# A nanobody at the strand edge of an eL8-family protein

A proline sits in the middle of this binding site, where a loop leaving a helix runs into a β-strand. Its ring offers a small nonpolar surface among exposed backbone groups, with a glutamate and a phenylalanine on a strand nearby. The target is a ribosomal protein eL8/eL30/eS12/Gadd45 domain-containing protein from Bacillota, and the binder is a nanobody of 125 residues.

Target sequence: MRKLTKADQFVVGVKQTAKAIEQGRAKEVFIARDAEHRVVARVIELCQEAGLPITYVETMRELGAACGIDVGASAVAVIG

Starting binder: EVQLLESGGGEVQPGGSLRLSCAASGFTDSILAMSWYRQAPGKQREWVSTIGRYGGFNYAESVKGRFTISRDNAKNTLYLQMSSLRAEDTAVYYCAKPKGHQGKLMSRESLMAYWGQGTLVTVKP

Modelled complex:
């Protein structure tokens, strides 16, 4: 997975990701494959409706690490 | 001079396959985010698939599982591998690119600044 950089602007978490998509701010979305479908289903649906590209990352730990945080993440939106 | 040039269209039997190419030239930025659209006779142009800056992708529901988008950054070329083709896939297919940076909803048709001329795909009855 390509690592997100400090120059990239992004939000972390399903709620923040969904909000960014609804506001039209999201350019691309990352979703962890090991997140429960129920948890990420709304984000996937929003991406489908908006035609936003999705990158799947194998684990929540891996996605969190790509964002430079100590915890796992189930969804991330690139906004900048 | 910025150009997008589609190729690979043609006539095919139902259930057949085609690979479309979109060669991009004249861009000062790398080809990172690109989309395919199509327009069937008498219909509005519709989104087909998008590949994003980081290699993520998405597909319209009607083509999911049958079409595959990909990109060769070294050749500045976007591809659409089409399989299990149906009569309703008959359309002119366009590649499109948003302008530079700061795009909202990257796949939204109104945000596409550059379009190719299109390549015709005909799936025979």
């Amino acid at each position: 997975m390509r690592k997100l950089t400090k120059a990239d602007q992004f939000v972390v978490g399903v709620k923040q990701t969904a909000k960014a998509i609804e506001q039209g701010r999201a350019k691309e979305v990352f979703i962890a494959r090991d997140a429960e479908h129920r948890v990420v289903a709304r984000v996937i649906e929003l991406c489908q409706e908006a035609g936003l590209p999705i990158t799947y990352v194998e684990t929540m730990r891996e996605l969190g690490a790509a964002c430079g945080i100590d915890v796992g993440a189930s969804a991330v939106a690139v906004i900048g | 001079e910025v150009q997008l040039l589609e190729s690979g269209g043609g006539e095919v039997q139902p259930g057949g396959s085609l690979r479309l190419s979109c060669a991009a030239s004249g861009f000062t930025d790398s080809i990172l985010a690109m989309s395919w659209y199509r327009q069937a006779p008498g219909k509005q142009r519709e989104w087909v698939s998008t590949i994003g800056r980081y290699g993520g992708f998405n597909y319209a529901e009607s083509v999911k599982g049958r079409f595959t988008i990909s990109r060769d950054n070294a050749k500045n070329t976007l591809y659409l591998q089409m399989s299990s083709l149906r009569a309703e896939d008959t359309a002119v297919y366009y590649c499109a690119k948003p302008k530079g940076h700061q795009g909202k909803l990257m796949s939204r048709e109104s945000l596409m600044a550059y379009w190719g001329q299109g390549t015709l795909v005909t799936v025979k009855p």

All structures and effects described here are computed predictions, and real binding may differ. Residues are numbered sequentially along each chain, without an antibody numbering scheme.

The proline is the target's Pro53, and the binder's second hypervariable loop, CDR2, lies alongside it. Each step makes one or more swaps in the current lead, the best design so far, and is judged against it.

## CDR2 along the target's strands

Step 1 is F57T. The binder's Phe57 forms a main-chain hydrogen bond with the backbone of target Ile54. In this model, the swap appears to leave the binder far worse at binding, and it is dropped. The variant has no reliable placement on the target. Threonine has the same backbone groups, so that bond alone does not explain the loss; the aromatic ring may help hold the loop in shape.

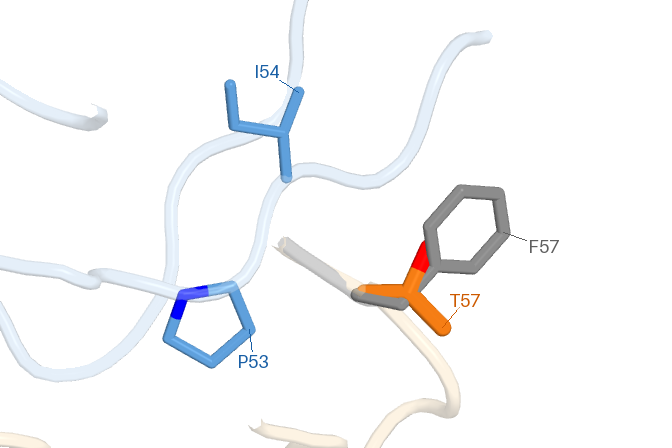
F57T beside target Pro53 and Ile54, with the old side chain in gray, the new one in orange and target residues in blue. Each close-up shows one of several predicted models, with close polar atoms joined by dashes; only those that persist from model to model count as bonds in the text.

Step 2 is Y54Q. The binder's Tyr54 lies against target Glu28, Phe30 and Val78, hydrogen-bonds to Asp8, and reaches Glu28 through its backbone too. When Y54Q is applied, modelled contact with the target weakens sharply, and tyrosine stays. No dependable complex emerges. Glutamine can form hydrogen bonds, but it probably cannot replace a broad, rigid ring on this partly nonpolar patch.

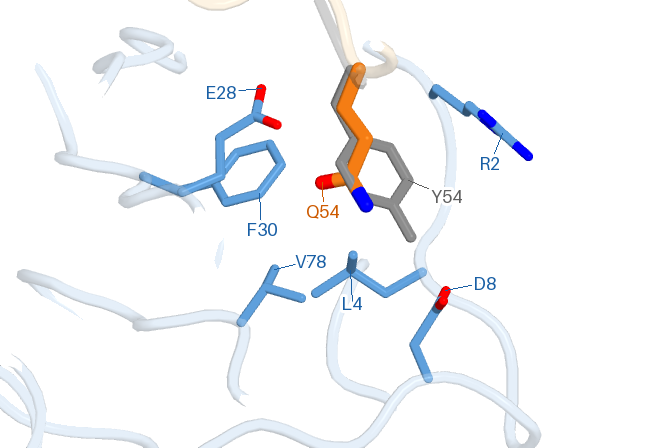
Y54Q laid onto the earlier pose, among target Arg2, Leu4, Asp8, Glu28, Phe30 and Val78.

Step 3, G52H, adds a side chain where the binder's Gly52 only grazes target Glu28 and Pro53. Compared with the current lead, it is predicted to reduce affinity greatly and is set aside. The binding geometry becomes uncertain. A plausible reason is that glycine lets the loop approach more closely than an imidazole ring allows.

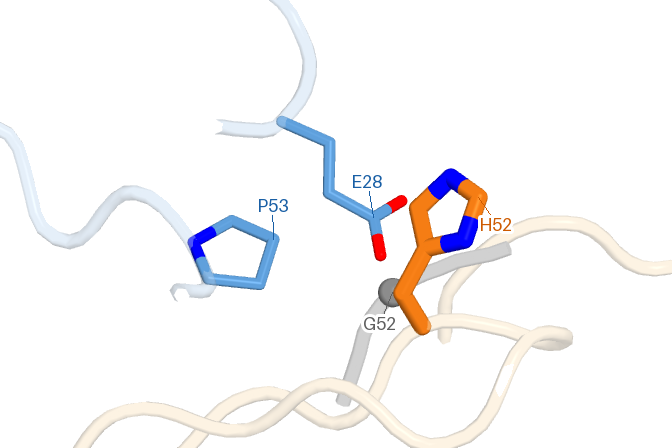
G52H laid onto the earlier pose, near target Glu28 and Pro53.

Step 4 combines G52L, Y54F and F57R, replacing the binder's glycine near target Pro53, its tyrosine bonded to target Asp8 and its phenylalanine paired with target Ile54. Following these swaps, the binder is expected to bind far less tightly, and none is kept. Its position is unresolved. Crowding by leucine, the missing hydroxyl and the new charge could each contribute, but their effects cannot be separated.

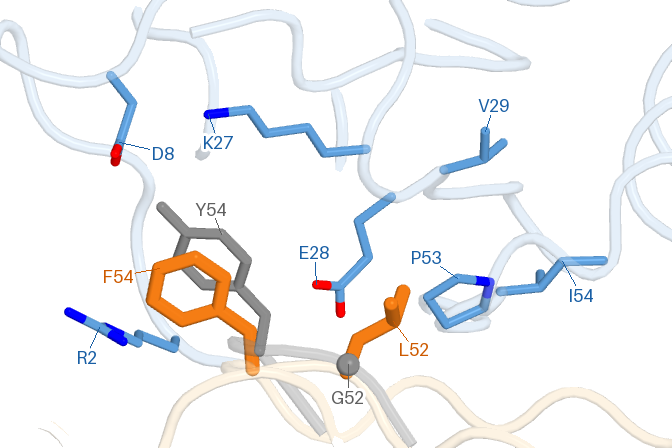
Y54F and G52L laid onto the earlier pose, with target residues including Asp8, Glu28, Pro53 and Ile54.

Step 5 is G55K, at a binder glycine that brushes target Glu28 and Thr55. If tested, it is predicted to come out far behind the current lead, so glycine remains. The model cannot place the variant with confidence. Such faint contacts hardly explain the loss, but the turn may need a backbone conformation that glycine adopts more easily than lysine.

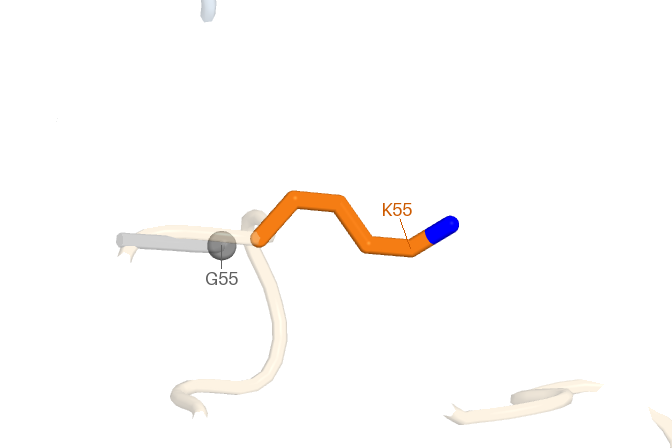
G55K laid onto the earlier pose, with no target residue close enough to draw.

Step 6 is N58M. The binder's Asn58 hydrogen-bonds to the backbone of target Cys47 and Leu52, where the helix gives way to the loop. The swap greatly reduces predicted affinity, leaving the starting design as the current lead. No trustworthy pose is found. Methionine lacks the amide that makes those bonds and would probably cover polar backbone groups without satisfying them.

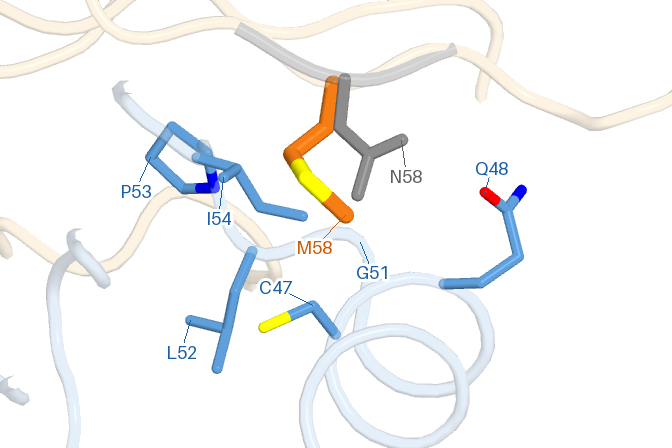
N58M laid onto the earlier pose, near target Cys47, Gln48 and Gly51 through Ile54.

## Around the target's Pro53 and Glu28

Step 7 is T50V, at the binder threonine that rests on target Pro53. In this model, the swap appears to leave the binder better at binding, and it is carried forward. Val50 meets both Leu52 and Pro53 of the target, and the pose shifts to bring binder Arg108 against target Gly51. Binder Tyr54 loses its contact with target Val78, while binder Lys64 and Ser107 lose hydrogen bonds to target Gln48 and Ala50, respectively. Valine has nearly the shape of threonine, with a methyl in place of the hydroxyl, which likely suits the nonpolar proline ring better.

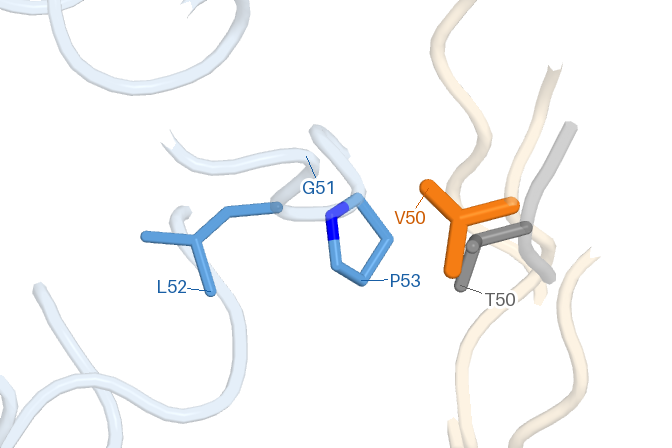
T50V beside target Gly51, Leu52 and Pro53.

Step 8 is A33V in CDR1, where the binder's Ala33 has no lasting contact with the target. When it is applied, binding is expected to strengthen, and Val33 joins Val50 in the current lead. The new side chain just reaches target Glu28. So light a touch is an incomplete explanation, though valine may also fill spare room at the edge of the interface.

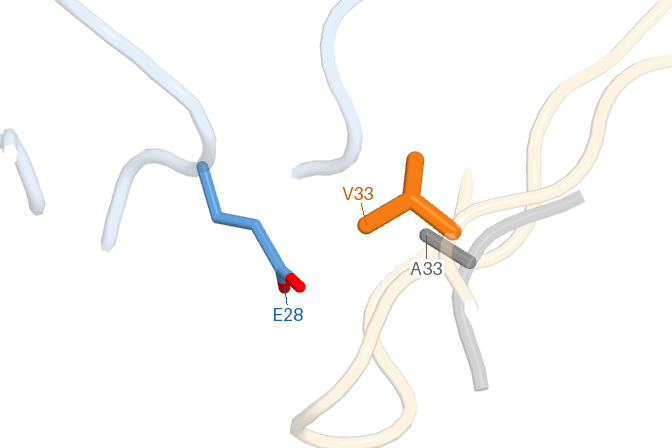
A33V beside target Glu28.

## CDR1, CDR3 and the core they flank

Step 9 combines D29F, L32Y and L105G. The binder's Asp29 and Leu32 make no consistent target contact, and its Leu105, in CDR3, skims target Glu22 and Gln23. Compared with the current lead, the set is predicted to roughly preserve affinity and is not adopted. Neither new ring engages the target, and Gly105 lightly meets target Arg25. Binder Val33 settles against target Glu28 and Pro53, and binder Arg53 is no longer near the like charge of target Arg2, but binder His101 leaves target Lys27. These gains and losses may cancel.

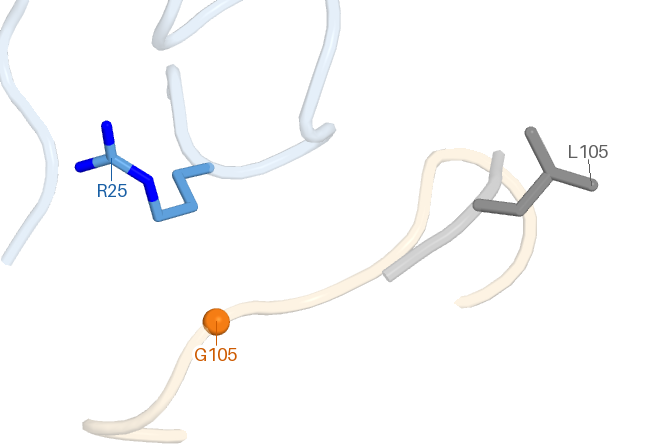
L105G near target Arg25, with the old binder laid onto the new pose.

Step 10 joins D29F and L105G with M112E, at a CDR3 methionine that has no regular partner on the target. Following these swaps, the binder is expected to bind about as tightly as the current lead, which stays. None of the new residues holds a target contact. Binder Val33 again gains target Pro53 while binder His101 loses target Lys27, possibly another even trade.

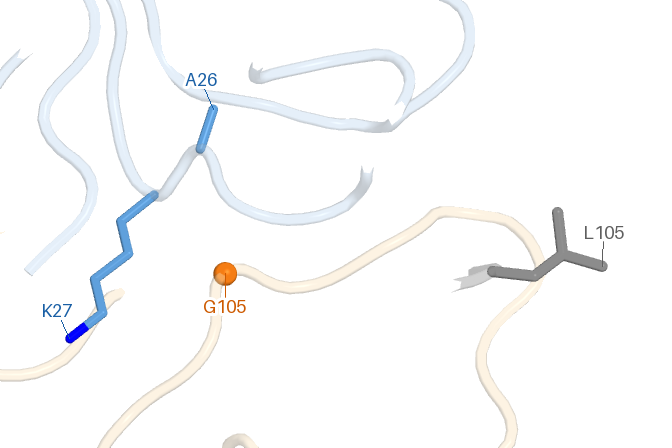
L105G near target Ala26 and Lys27, with the old binder laid onto the new pose.

Step 11 makes D29F alone, replacing a binder aspartate that lies outside the interface. If tested, it is predicted to come out about level with the current lead, and it is not retained. Phe29 also stays clear of the target. Binder Val33 gains contact with target Pro53, which by itself seems too little to matter.

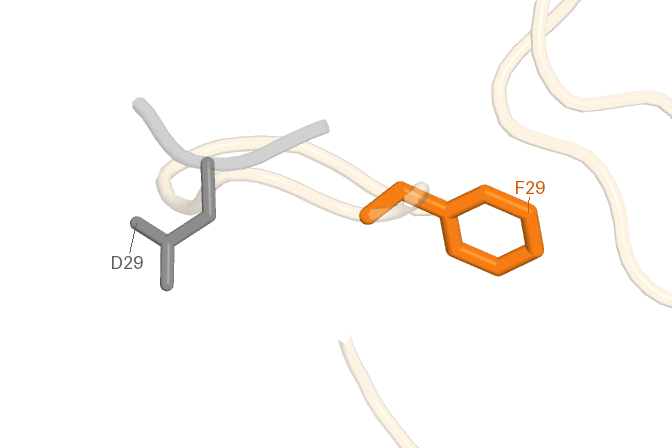
D29F with the old binder laid onto the new pose and no target residue close enough to draw.

Step 12 makes L32Y alone, at a binder leucine with no persistent target contact. The swap reduces computed affinity and is dropped. Tyr32 finds no partner on the target, while binder Arg108 comes away from target Ala50 and Gly51. The effect is probably indirect and dependent on other residues, since the same swap carries no net cost within step 9.

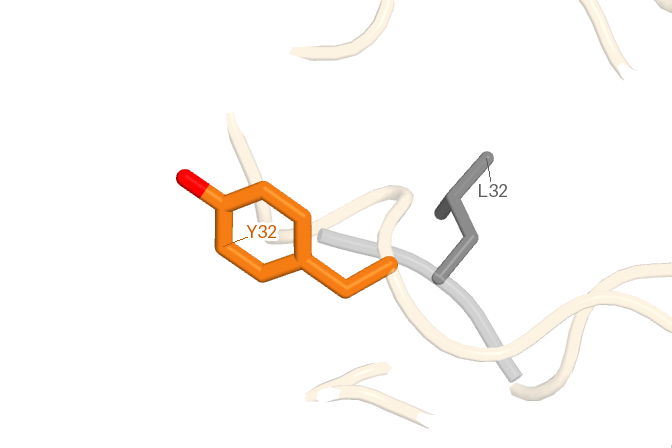
L32Y, with no target residue close enough to draw.

Step 13 combines V50T, Y54I and R108Y. In the current lead, Val50 rests on target Pro53, and Tyr54 bonds to target Asp8 while lying among Arg2, Lys3, Leu4, Glu28, Phe30 and Val78. Binder Arg108 bonds to the backbone of target Glu49 and covers Ala50 and Gly51. In this model, the swaps appear to leave the binder far worse at binding, and all are discarded. No convincing complex forms. Undoing step 7, removing the ring at position 54 and replacing the arginine could all hurt, in unknown shares.

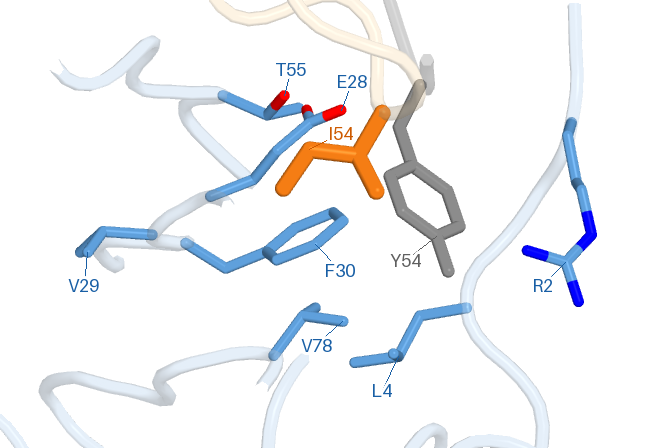
Y54I laid onto the earlier pose, with target residues including Arg2, Leu4, Glu28, Phe30 and Val78.

Step 14 makes L105G alone, removing the binder side chain that skims target Glu22 and Gln23. When it is applied, binding is expected to weaken, so leucine stays. Gly105 makes only glancing contact with target Gly51 and Leu52. Glycine may loosen CDR3, although steps 9 and 10 suggest that accompanying swaps can offset the cost.

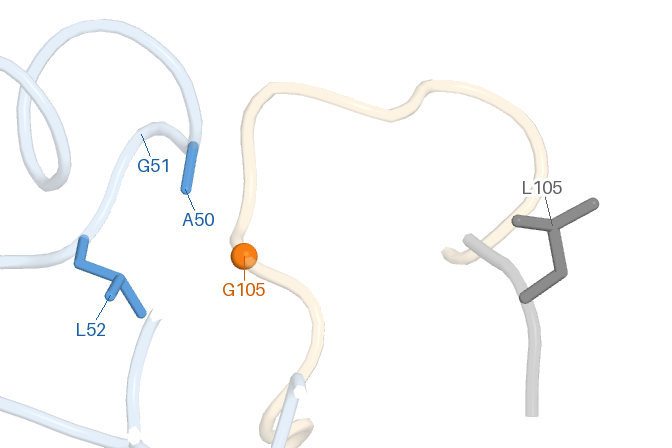
L105G near target Ala50, Gly51 and Leu52, with the old binder laid onto the new pose.

Step 15 combines V50W, H101D and K104F. The binder's Val50 sits on target Pro53, its His101 lies against target Arg25 and Lys27 and bonds to the Arg25 backbone, and its Lys104 grazes target Gln23 and Gly24. Compared with the current lead, the set is predicted to reduce affinity greatly and is rejected. The variant cannot be placed reliably. Tryptophan may be too large for the space over the proline, but the CDR3 swaps could equally be responsible.

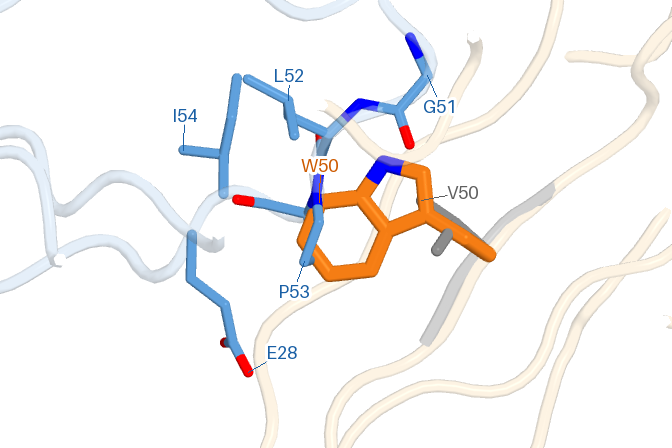
V50W laid onto the earlier pose, near target Glu28 and Gly51 through Ile54.

Step 16 combines D29F, L32Y and M112E, all at binder positions without a stable target contact. Following these swaps, the binder is expected to bind more tightly, and all three are carried forward. The new residues still do not engage the target. Binder Arg108, however, gains a hydrogen bond to target Gln48 and a backbone pairing with Glu49, and binder Val33 meets target Pro53. Binder Arg53 is relieved of its closeness to target Arg2, while binder His101 loses target Lys27. The swaps may jointly adjust how the loops sit. Given steps 10 to 12, none can take the credit alone.

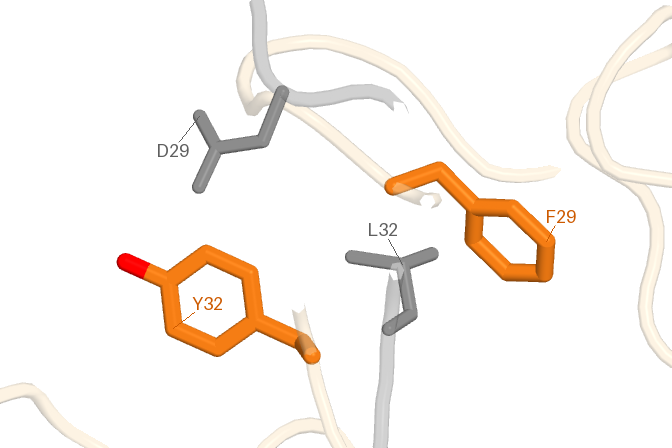
L32Y and D29F, with no target residue close enough to draw.

## Between CDR2 and the target's Glu28

Step 17 is G52N, at the binder glycine lying lightly against target Glu28 and Pro53. If tested, it is predicted to come out behind the current lead, so glycine is kept. Asn52 hydrogen-bonds to target Glu28 and Thr55 and presses on Pro53. The pose shifts, however, and binder Val33, Trp47 and Val50 lose contact with target Pro53, Gln48 and Leu52, respectively. As with histidine, a side chain here seems to disturb the close fit, and the new bonds apparently do not repay the lost packing.

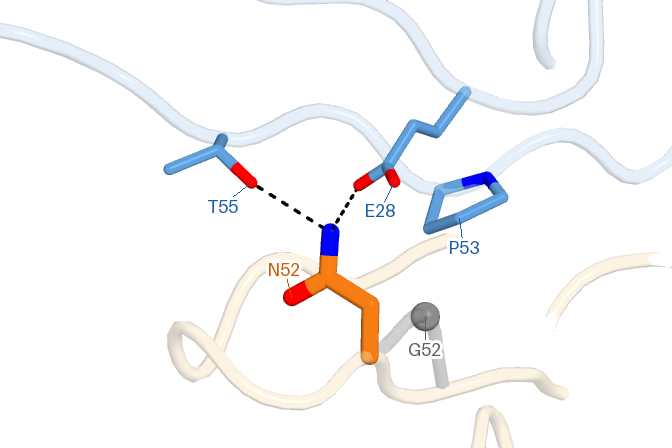
G52N beside target Glu28, Pro53 and Thr55.

## The interface as a whole

The best design is that of step 16. It carries D29F, L32Y, A33V, T50V and M112E, and is predicted to bind far better than the start.

Final binder: EVQLLESGGGEVQPGGSLRLSCAASGFTFSIYVMSWYRQAPGKQREWVSVIGRYGGFNYAESVKGRFTISRDNAKNTLYLQMSSLRAEDTAVYYCAKPKGHQGKLMSRESLEAYWGQGTLVTVKP

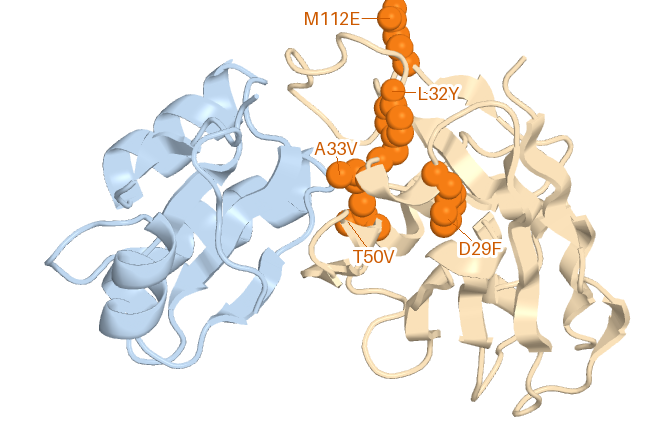
The whole final complex, with the target in pale blue, the binder in pale orange and side chains that differ from the start as orange spheres.

The predictions favor a binder whose CDR2 backbone lies close enough to hydrogen-bond with target Glu28, Gln48, Ile54 and Thr55. Within that loop they favor tyrosine at 54, with its ring on target Phe30 and its hydroxyl available to target Asp8, and asparagine at 58 to bond with the target's backbone. Phenylalanine at 57 and glycines at 52 and 55 are also preferred, probably for the shape they give the loop.

Over target Pro53, the preferred side chains are small and nonpolar, as in the binder's Val33 and Val50. In the modelled complex, binder Trp47 and Arg108 cover the end of the target's helix and the adjoining loop, and the backbone of binder Lys104 pairs with target Gly24. Outside this core, the predictions favor keeping binder Leu105 and taking Phe29, Tyr32 and Glu112 as a set.

They disfavor adding side chains at binder positions 52 and 55, removing the rings at 54 and 57 or the amide at 58, and gaining hydrogen bonds at the expense of close packing around the target's proline.